Antibody variants against an Arabidopsis Gnk2-homologous domain

The target was the Gnk2-homologous domain of cysteine-rich repeat secretory protein 1 from Arabidopsis thaliana.

Target sequence: TYLLSYCYTSGNYTPNSSYKSNLDTLISVLDSQSSNKGFYSYASGSSPTTTVYGSYLCRGDISSSTCETCISRASKNVFIWCPVQKEAIIWYEECFLRYSSRKI

Starting antibody Fv, numbered sequentially along each chain: VH: QVQLQQSGPRLVRPSQTLSLTCAISGDSVSNSFYIWNWIRQSPSRGLEWLGYTVIYQIIYNDYAVSVKSRITVNPDTSRNQFTLQLNSVTPEDTALYYCARKHVEDAFDYWGQGTLVTVSS VL: QSALTQPASVSGSPGQSITISCTGTSSDDEKIFDVSWYQQHPDKAPKVLLYYASGRPSGVSSRFSGSKSGNTASLTISGLQAEDQADYHCSSFTRSSPAVFGGGTKLTVL

Here is the predicted structure of the unmutated complex.
């Protein structure tokens, strides 16, 4: 169940930027790990100004299937709620997912 | 009450552009809780999602891989509607086209009446 | 080919319960997640029967219920009535697509 999202106002990326490319890779990596792990973190990119950091956490009392469903939903819907922000968090009752331009 | 009313030509020649309009009443195309979709239906493929548009902070779109190179979905806040443009059509694009509203976090709750579009020479 | 598999047809008699299945492929990229269900009478647009997040819409009979186990979702219609004769579609998202639909199931009430 969706709770809320927060889109930080500290900076935006442009749709065709290296930052967006790294963000897409980050989200894809987090989504792919959700079938096996209740927590995962990753950094995408090699340049200080374009690297994106992210993580997810599922509640400890839910099944791996529920965790995977939650993270896959989050991975798609975070871009609808926060379409341009360099830093965002999305919360569900079952999990959360976040990304940032700063190490978290 | 939300209603979606479709309009547009029903016959399109191959290689031309298919254009359809979905007018919204009872809601706004800029309502950021909803995404505005086009879906088509044919006997051979059933229901097939084509793409959506949403206005939140910017206009954001996503399209099905199968049509991504040929499709554009645009919102129009001044007329409270959204449009489908599908370029370079072939007879395989013959289908019943629907517009539909979907909550970002849930299901398609309101559908237009449908427009049967035939692509033939 | 639909990413979601539904039986082409099912039938039942008034008063019986029937179940319609909706199964994703086994591939990781096409695994299905949350599922919603739509009823479509002839020459009409689909109508949502079951949301995946908010359950049954106001005005939809409690005779319609859904469940999911593994990669298969099921729509159950209890107390079958003549007006239930229609096409039924499932929809989900996958890792590769925000929305996919099943091929549809024609329900015949005998």
């Amino acid at each position: 169940t969706y709770l809320l999202s927060y889109c930080y106002t500290s900076g935006n990326y442009t749709p065709n930027s290296s930052y967006k490319s790294n963000l897409d890779t980050l989200i894809s990596v987090l989504d792919s790990q959700s079938s096996n792990k209740g927590f995962y973190s990753y950094a995408s990119g090699s340049s200080p100004t374009t690297t994106v950091y992210g993580s997810y956490l599922c509640r400890g009392d839910i099944s791996s299937s529920t965790c995977e469903t939650c993270i896959s939903r989050a991975s798609k819907n975070v871009f609808i709620w926060c379409p341009v922000q360099k830093e965002a968090i999305i919360w569900y009752e079952e999990c959360f997912l976040r990304y940032s331009s700063r190490k978290i | 009450q939300v209603q979606l009313q479709q309009s547009g030509p029903r016959l399109v020649r191959p290689s031309q552009t298919l254009s359809l309009t979905c007018a919204i009443s009872g809601d706004s195309v800029s309502n950021s809780f909803y995404i505005w979709n086009w879906i088509r239906q044919s006997p051979s493929r059933g229901l097939e999602w084509l793409g959506y548009t949403v206005i939140y902070q910017i206009i954001y779109n996503d399209y099905a891989v199968s049509v991504k190179s040929r499709i554009t979905v645009n919102p129009d806040t001044s007329r409270n509607q959204f449009t489908l443009q599908l370029n370079s059509v072939t007879p395989e694009d013959t289908a019943l086209y629907y517009c539909a509203r979907k909550h970002v976090e849930d299901a398609f709750d309101y559908w237009g009446q449908g427009t049967l579009v035939t692509v033939s020479s | 080919q639909s990413a979601l598999t539904q039986p082409a047809s099912v039938s039942g008699s008034p008063g019986q319960s029937i179940t319609i299945s909706c199964t994703g492929t086994s591939s990781d990229d096409e695994k299905i997640f949350d599922v919603s269900w739509y009823q479509q009478h002839p020459d009409k647009a689909p109508k949502v029967l079951l949301y995946y997040a908010s359950g049954r819409p106001s005005g939809v009979s409690s005779r319609f219920s859904g469940s999911k186990s593994g990669n298969t979702a099921s729509l159950t219609i209890s107390g079958l009535q003549a007006e239930d004769q229609a096409d039924y579609h499932c929809s989900s998202f996958t890792r590769s697509s925000p929305a996919v639909f099943g091929g549809g199931t024609k329900l015949t009430v005998l």

All structures and outcomes described here were computed with a model, so they are plausible predictions that no experiment has checked.

The first variant put lysine in place of light Arg95, in CDR-L3, and was predicted to leave binding about the same. Lysine kept the salt bridges to target Asp31 and Glu68 but lost a hydrogen bond to target Ser72, which apparently mattered little. The starting antibody remained the working design.

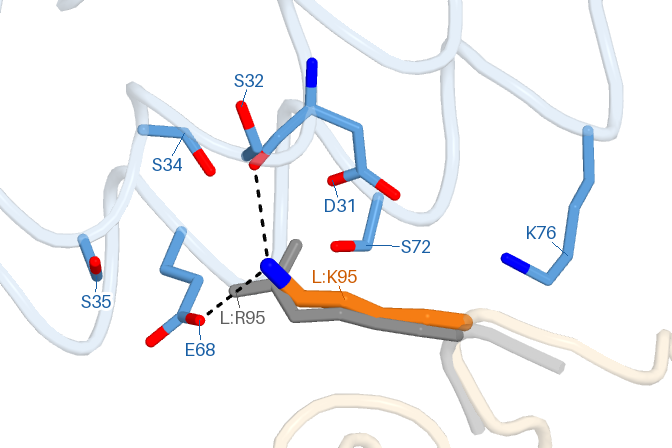
Lysine in place of light Arg95 near target Asp31, Glu68 and Ser72, with the old side chain gray, the new one orange and target residues blue. These views use one predicted model apiece and draw its polar contacts as dashes; the text goes by what most predictions agree on, which may be fewer bonds.

Isoleucine in place of heavy Val104, in CDR-H3, together with tyrosine in place of light Phe33, in CDR-L1, was expected to reduce affinity. Both residues kept their neighbors, and the tyrosine added a hydrogen bond to target Glu68. Elsewhere, however, heavy Gln57 lost its contacts with target Trp81 and Pro83. The pair was dropped.

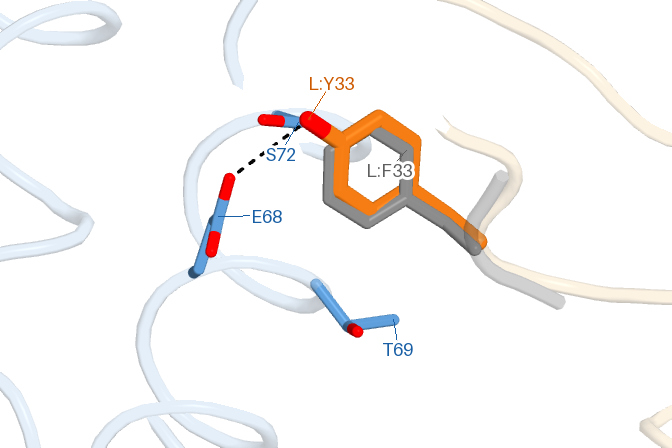
Tyrosine in place of light Phe33, beside target Glu68, Thr69 and Ser72.

On its own, isoleucine in place of heavy Val104 made no appreciable difference to predicted binding. Like valine, it rested against target Asn77, Ile80 and Trp81, so the site seemed to have room for an extra carbon. That pointed to the tyrosine as the likely liability in the previous variant. Valine stayed.

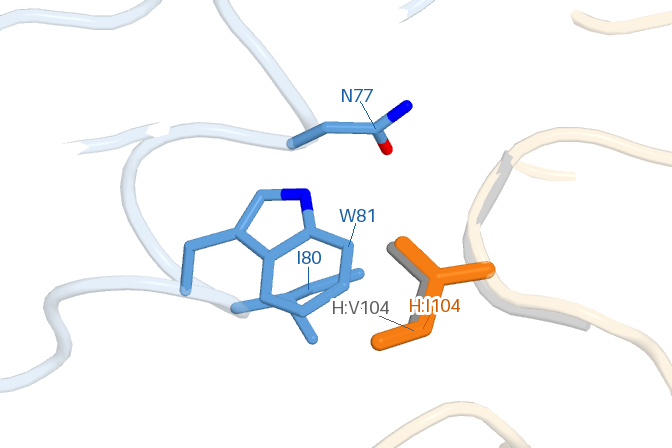
Isoleucine in place of heavy Val104, with target Asn77, Ile80 and Trp81.

Tryptophan in place of heavy Val104 was predicted to diminish binding sharply. The model could no longer place the antibody reliably, and the mutation was discarded. A double ring was probably too bulky for the spot beside target Ile80 and Trp81 that had accommodated valine and isoleucine.

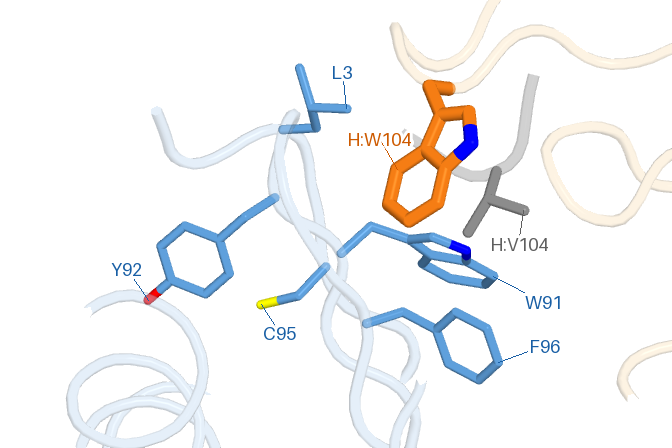
Tryptophan in place of heavy Val104, with the old binder overlaid on the new pose near target Leu3, Trp91 and Tyr92.

The next variant combined leucine in place of heavy Ile35, in CDR-H1, with glutamate in place of light Ser97, in CDR-L3, and was expected to reduce affinity slightly. Leucine made fuller contact with target Ile80, while glutamate, like serine, only grazed target Lys76. Heavy Gln57 again lost its hold on target Trp81 and Pro83, which may have offset any gain. Neither mutation was kept.

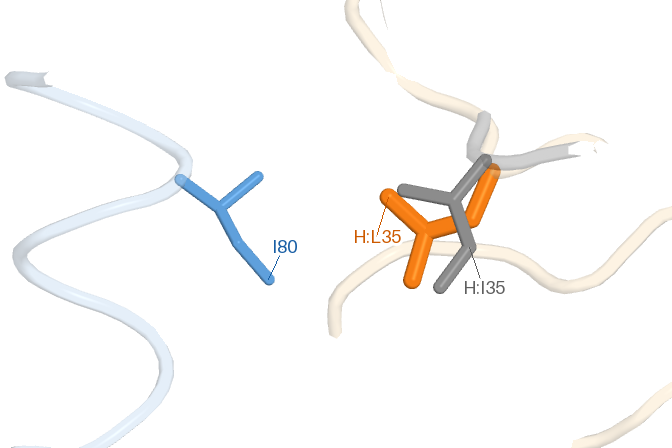
Leucine in place of heavy Ile35, next to target Ile80.

Leucine in place of heavy Tyr60, in CDR-H2, was predicted to boost binding. Tyrosine had leaned on target Ile80, whereas leucine met Pro83 in the adjoining target loop. A nonaromatic, hydrophobic side chain may have fitted this nonpolar patch better, although the contacts, which included losses elsewhere, did not fully explain the gain. This became the working design.

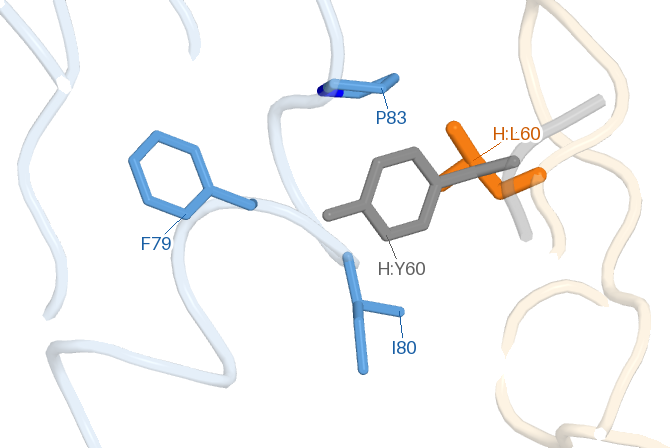
Leucine in place of heavy Tyr60, with target Phe79, Ile80 and Pro83.

With phenylalanine in place of heavy Tyr56, in CDR-H2, and histidine in place of light Phe33, the expectation was reduced affinity. The new phenylalanine reached target Pro83 as well as Trp81, and histidine added a hydrogen bond to target Thr69, but light Arg95 lost its salt bridge to target Glu68. As before, a more polar ring at light position 33 may have been costly, though it was not tested alone. The pair was set aside.

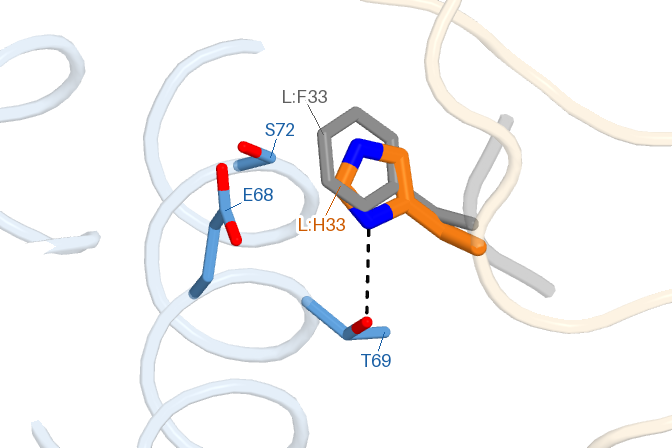
Histidine in place of light Phe33, beside target Glu68, Thr69 and Ser72.

Histidine in place of heavy Phe33, in CDR-H1, plus arginine in place of light Lys31, in CDR-L1, left expected affinity essentially unchanged. Histidine only brushed target Trp81, where phenylalanine had sat closely, while arginine preserved the positive charge and the salt bridge to target Glu68. Neither was carried forward.

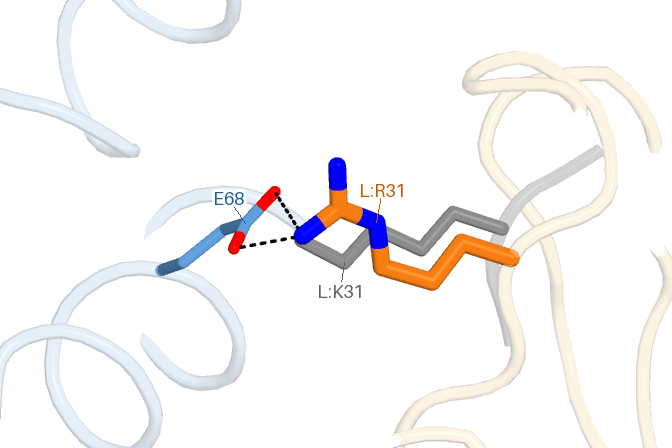
Arginine in place of light Lys31, with target Glu68.

Pairing isoleucine in place of heavy Val104 with tyrosine in place of light Phe93, in CDR-L3, was predicted to diminish binding. Phenylalanine had lain along the target helix at Ser72, Arg73 and Lys76, and tyrosine lost touch with the serine. Since the isoleucine kept its contacts and had been neutral earlier, the added hydroxyl was the likelier cause. The working design stood.

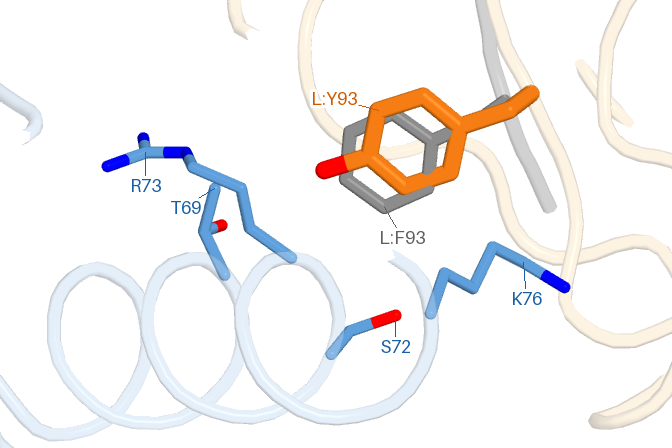
Tyrosine in place of light Phe93, with target Ser72, Arg73 and Lys76.

Glutamate in place of heavy Phe33 and phenylalanine in place of heavy Tyr56 together had little effect on predicted binding, and were not kept. Glutamate scarcely reached target Trp81, while the ring at heavy position 56 stayed against it. This suggested that heavy Phe33 was dispensable, and that the light-chain histidine had been the problem in the earlier variant carrying heavy Phe56.

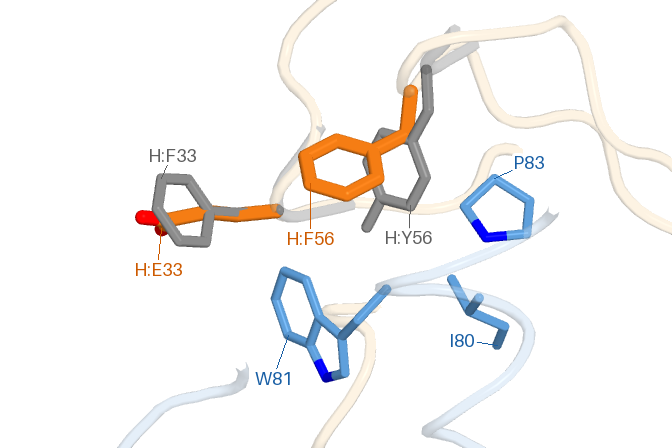
Glutamate in place of heavy Phe33 and phenylalanine in place of heavy Tyr56, with target Ile80, Trp81 and Pro83.

Leucines in place of both heavy Tyr56 and heavy Ile58, in CDR-H2, were expected to reduce affinity greatly. The original residues had touched target Trp81 and Pro83, respectively, but the variant gave no dependable binding arrangement and was rejected. The blame could not be divided, although hydrophobic character alone seemed insufficient in this loop.

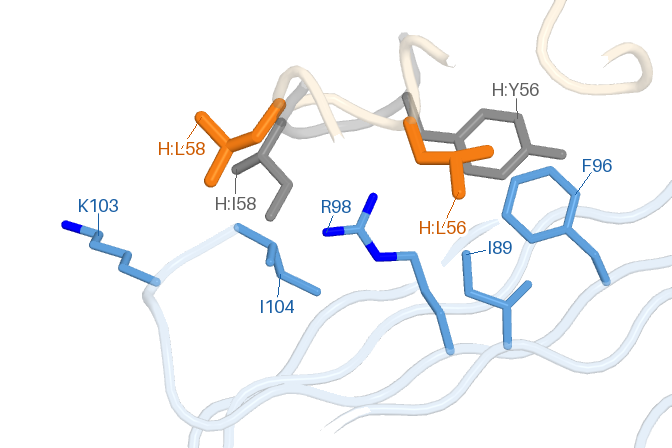
Leucines in place of heavy Tyr56 and Ile58, with the old binder overlaid on the new pose near target Ile89, Phe96 and Arg98.

Lysine in place of light Gly55, in CDR-L2, was expected to enhance affinity. Glycine had made no lasting contact, whereas the long lysine side chain came with a hydrogen bond to target Thr1. Heavy Ile58 also picked up target Val84, and light Arg95 regained its hydrogen bond to target Ser72, so the benefit may have been spread across the interface. The lysine joined the working design.

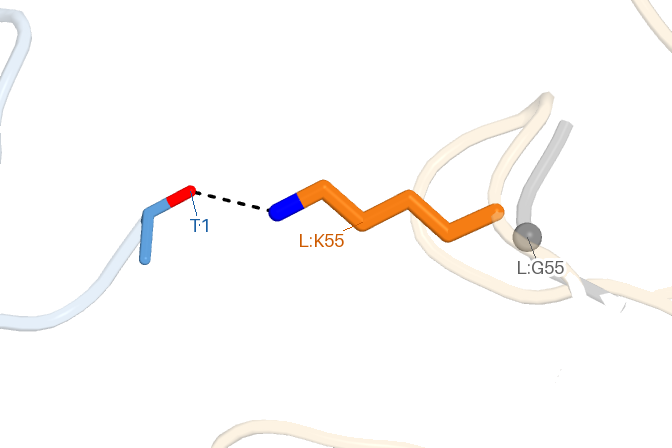
Lysine in place of light Gly55, with target Thr1.

For tyrosine in place of light Thr94, in CDR-L3, the prediction was severely diminished binding. Threonine had used its backbone to hydrogen-bond with target Lys76, and with tyrosine the antibody's position became uncertain. The large ring may have distorted the loop presenting that backbone. Threonine was retained.

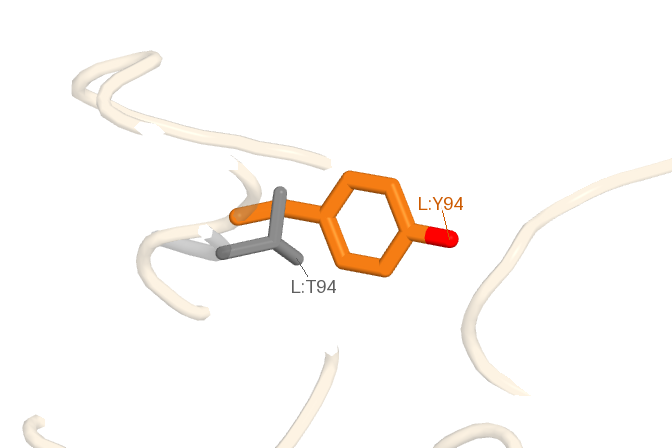
Tyrosine in place of light Thr94, with the old binder overlaid on the new pose.

Asparagine in place of heavy Tyr56, along with isoleucine in place of heavy Leu60, was predicted to boost binding. By this stage the tyrosine only skimmed target Trp81 and Pro83, whereas the compact amide of asparagine hydrogen-bonded to the target backbone at Ile80 and Trp81. Isoleucine kept leucine's contact with target Pro83 and added Ile80. Either mutation could have helped, and both entered the working design.

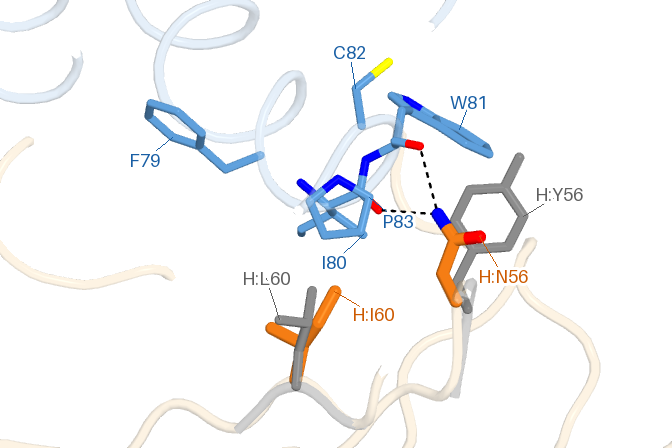
Asparagine in place of heavy Tyr56 and isoleucine in place of heavy Leu60, with target Ile80, Trp81 and Pro83.

Methionine in place of heavy Ile60 with glycine in place of light Thr94 was expected to hold affinity level, and was not adopted. Methionine covered the same target residues, Ile80 and Pro83. Glycine preserved the hydrogen bond to target Lys76, as suited an interaction that needed only the backbone.

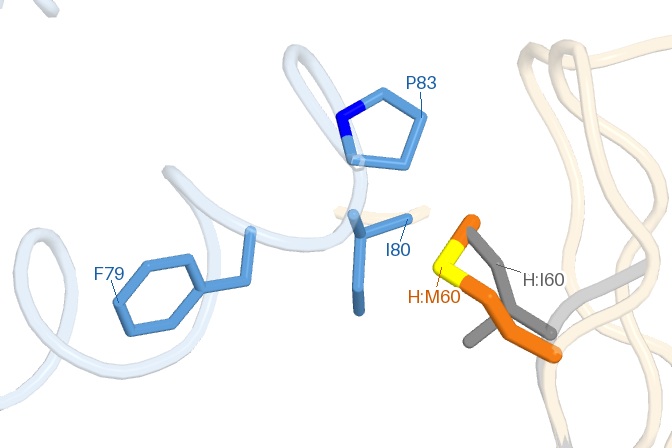
Methionine in place of heavy Ile60, with target Phe79, Ile80 and Pro83.

Leucine in place of heavy Phe33 and glutamine in place of light Asp34, in CDR-L1, left predicted binding much as it was. Leucine still met target Trp81. Glutamine touched target Thr69 and Arg73 but gave up aspartate's salt bridge to that arginine, while heavy Glu105 formed one, perhaps compensating. The working design did not change.

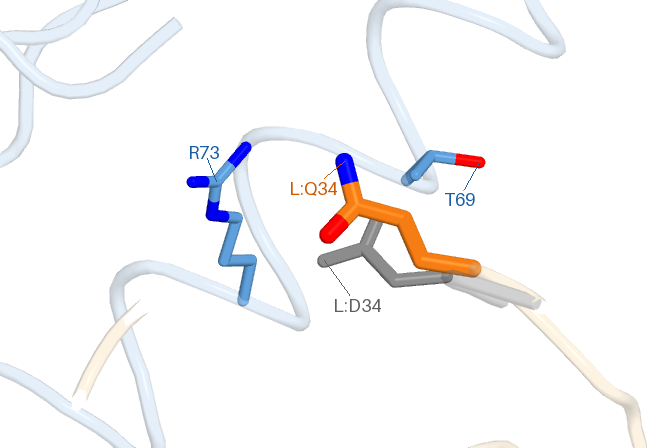
Glutamine in place of light Asp34, with target Thr69 and Arg73.

Aspartate in place of light Arg95 brought no real change in expected affinity. The arginine's salt bridges to target Asp31 and Glu68 disappeared along with its hydrogen bonds, and the new negative charge sat close to target Asp31. The contacts did not explain this tolerance, though heavy Glu105 again paired with target Arg73. Arginine stayed.

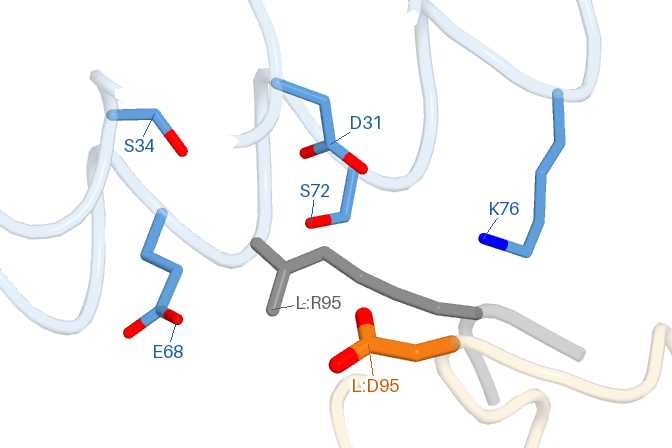
Aspartate in place of light Arg95, near target Asp31, Glu68 and Lys76.

Asparagine in place of heavy Glu105, in CDR-H3, was predicted to diminish binding drastically. Glutamate had nestled against target Tyr2 and hydrogen-bonded to target Asn77, Trp81 and Tyr92. The variant yielded no trustworthy complex and was dropped. A shorter, neutral side chain probably could not satisfy those hydrogen-bond donors together.

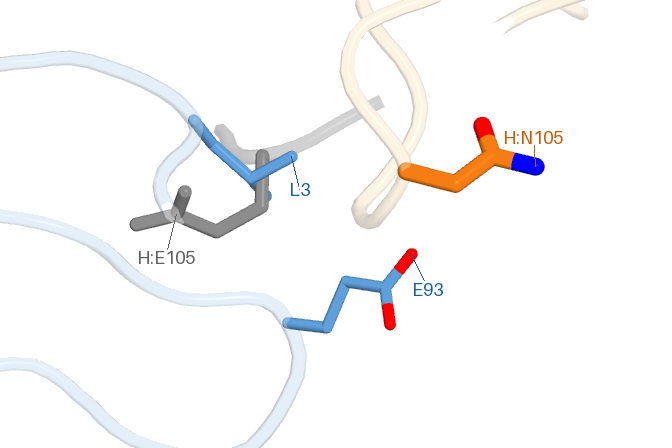
Asparagine in place of heavy Glu105, with the old binder overlaid on the new pose near target Leu3 and Glu93.

The best design overall carried asparagine in place of heavy Tyr56, isoleucine in place of heavy Tyr60 and lysine in place of light Gly55. Together these mutations were expected to enhance affinity greatly over the start, and the interface was modeled with confidence.

Final sequence: VH: QVQLQQSGPRLVRPSQTLSLTCAISGDSVSNSFYIWNWIRQSPSRGLEWLGYTVINQIIINDYAVSVKSRITVNPDTSRNQFTLQLNSVTPEDTALYYCARKHVEDAFDYWGQGTLVTVSS VL: QSALTQPASVSGSPGQSITISCTGTSSDDEKIFDVSWYQQHPDKAPKVLLYYASKRPSGVSSRFSGSKSGNTASLTISGLQAEDQADYHCSSFTRSSPAVFGGGTKLTVL

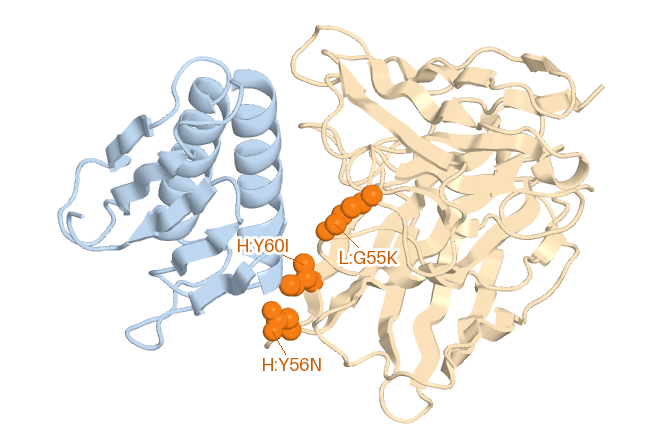
The whole final complex, with the target pale blue, the antibody pale orange and side chains that differ from the start as orange spheres.

Against this target, the predictions favored a heavy chain fitted closely around target Ile80, Trp81 and Pro83. That meant glutamate at heavy position 105 to accept hydrogen bonds, and valine or isoleucine at heavy 104. In CDR-H2, the preferred combination was asparagine at heavy 56 facing the target backbone, isoleucine retained at heavy 58, and a nonaromatic hydrophobic residue such as isoleucine or methionine at heavy 60.

On the light chain, the predictions favored phenylalanines at positions 33 and 93 against the target helix, a small residue at 94 and lysine at 55, although that lysine's bond to target Thr1 was not a steady feature of the final complex. Heavy position 33 and the salt-bridging light positions 31, 34 and 95 tolerated the replacements tried. The changes to avoid, as modeled, were large rings at heavy 104 or light 94, a short neutral residue at heavy 105, paired leucines at heavy 56 and 58, and probably more polar rings at light 33 or 93, even where one offered a new hydrogen bond.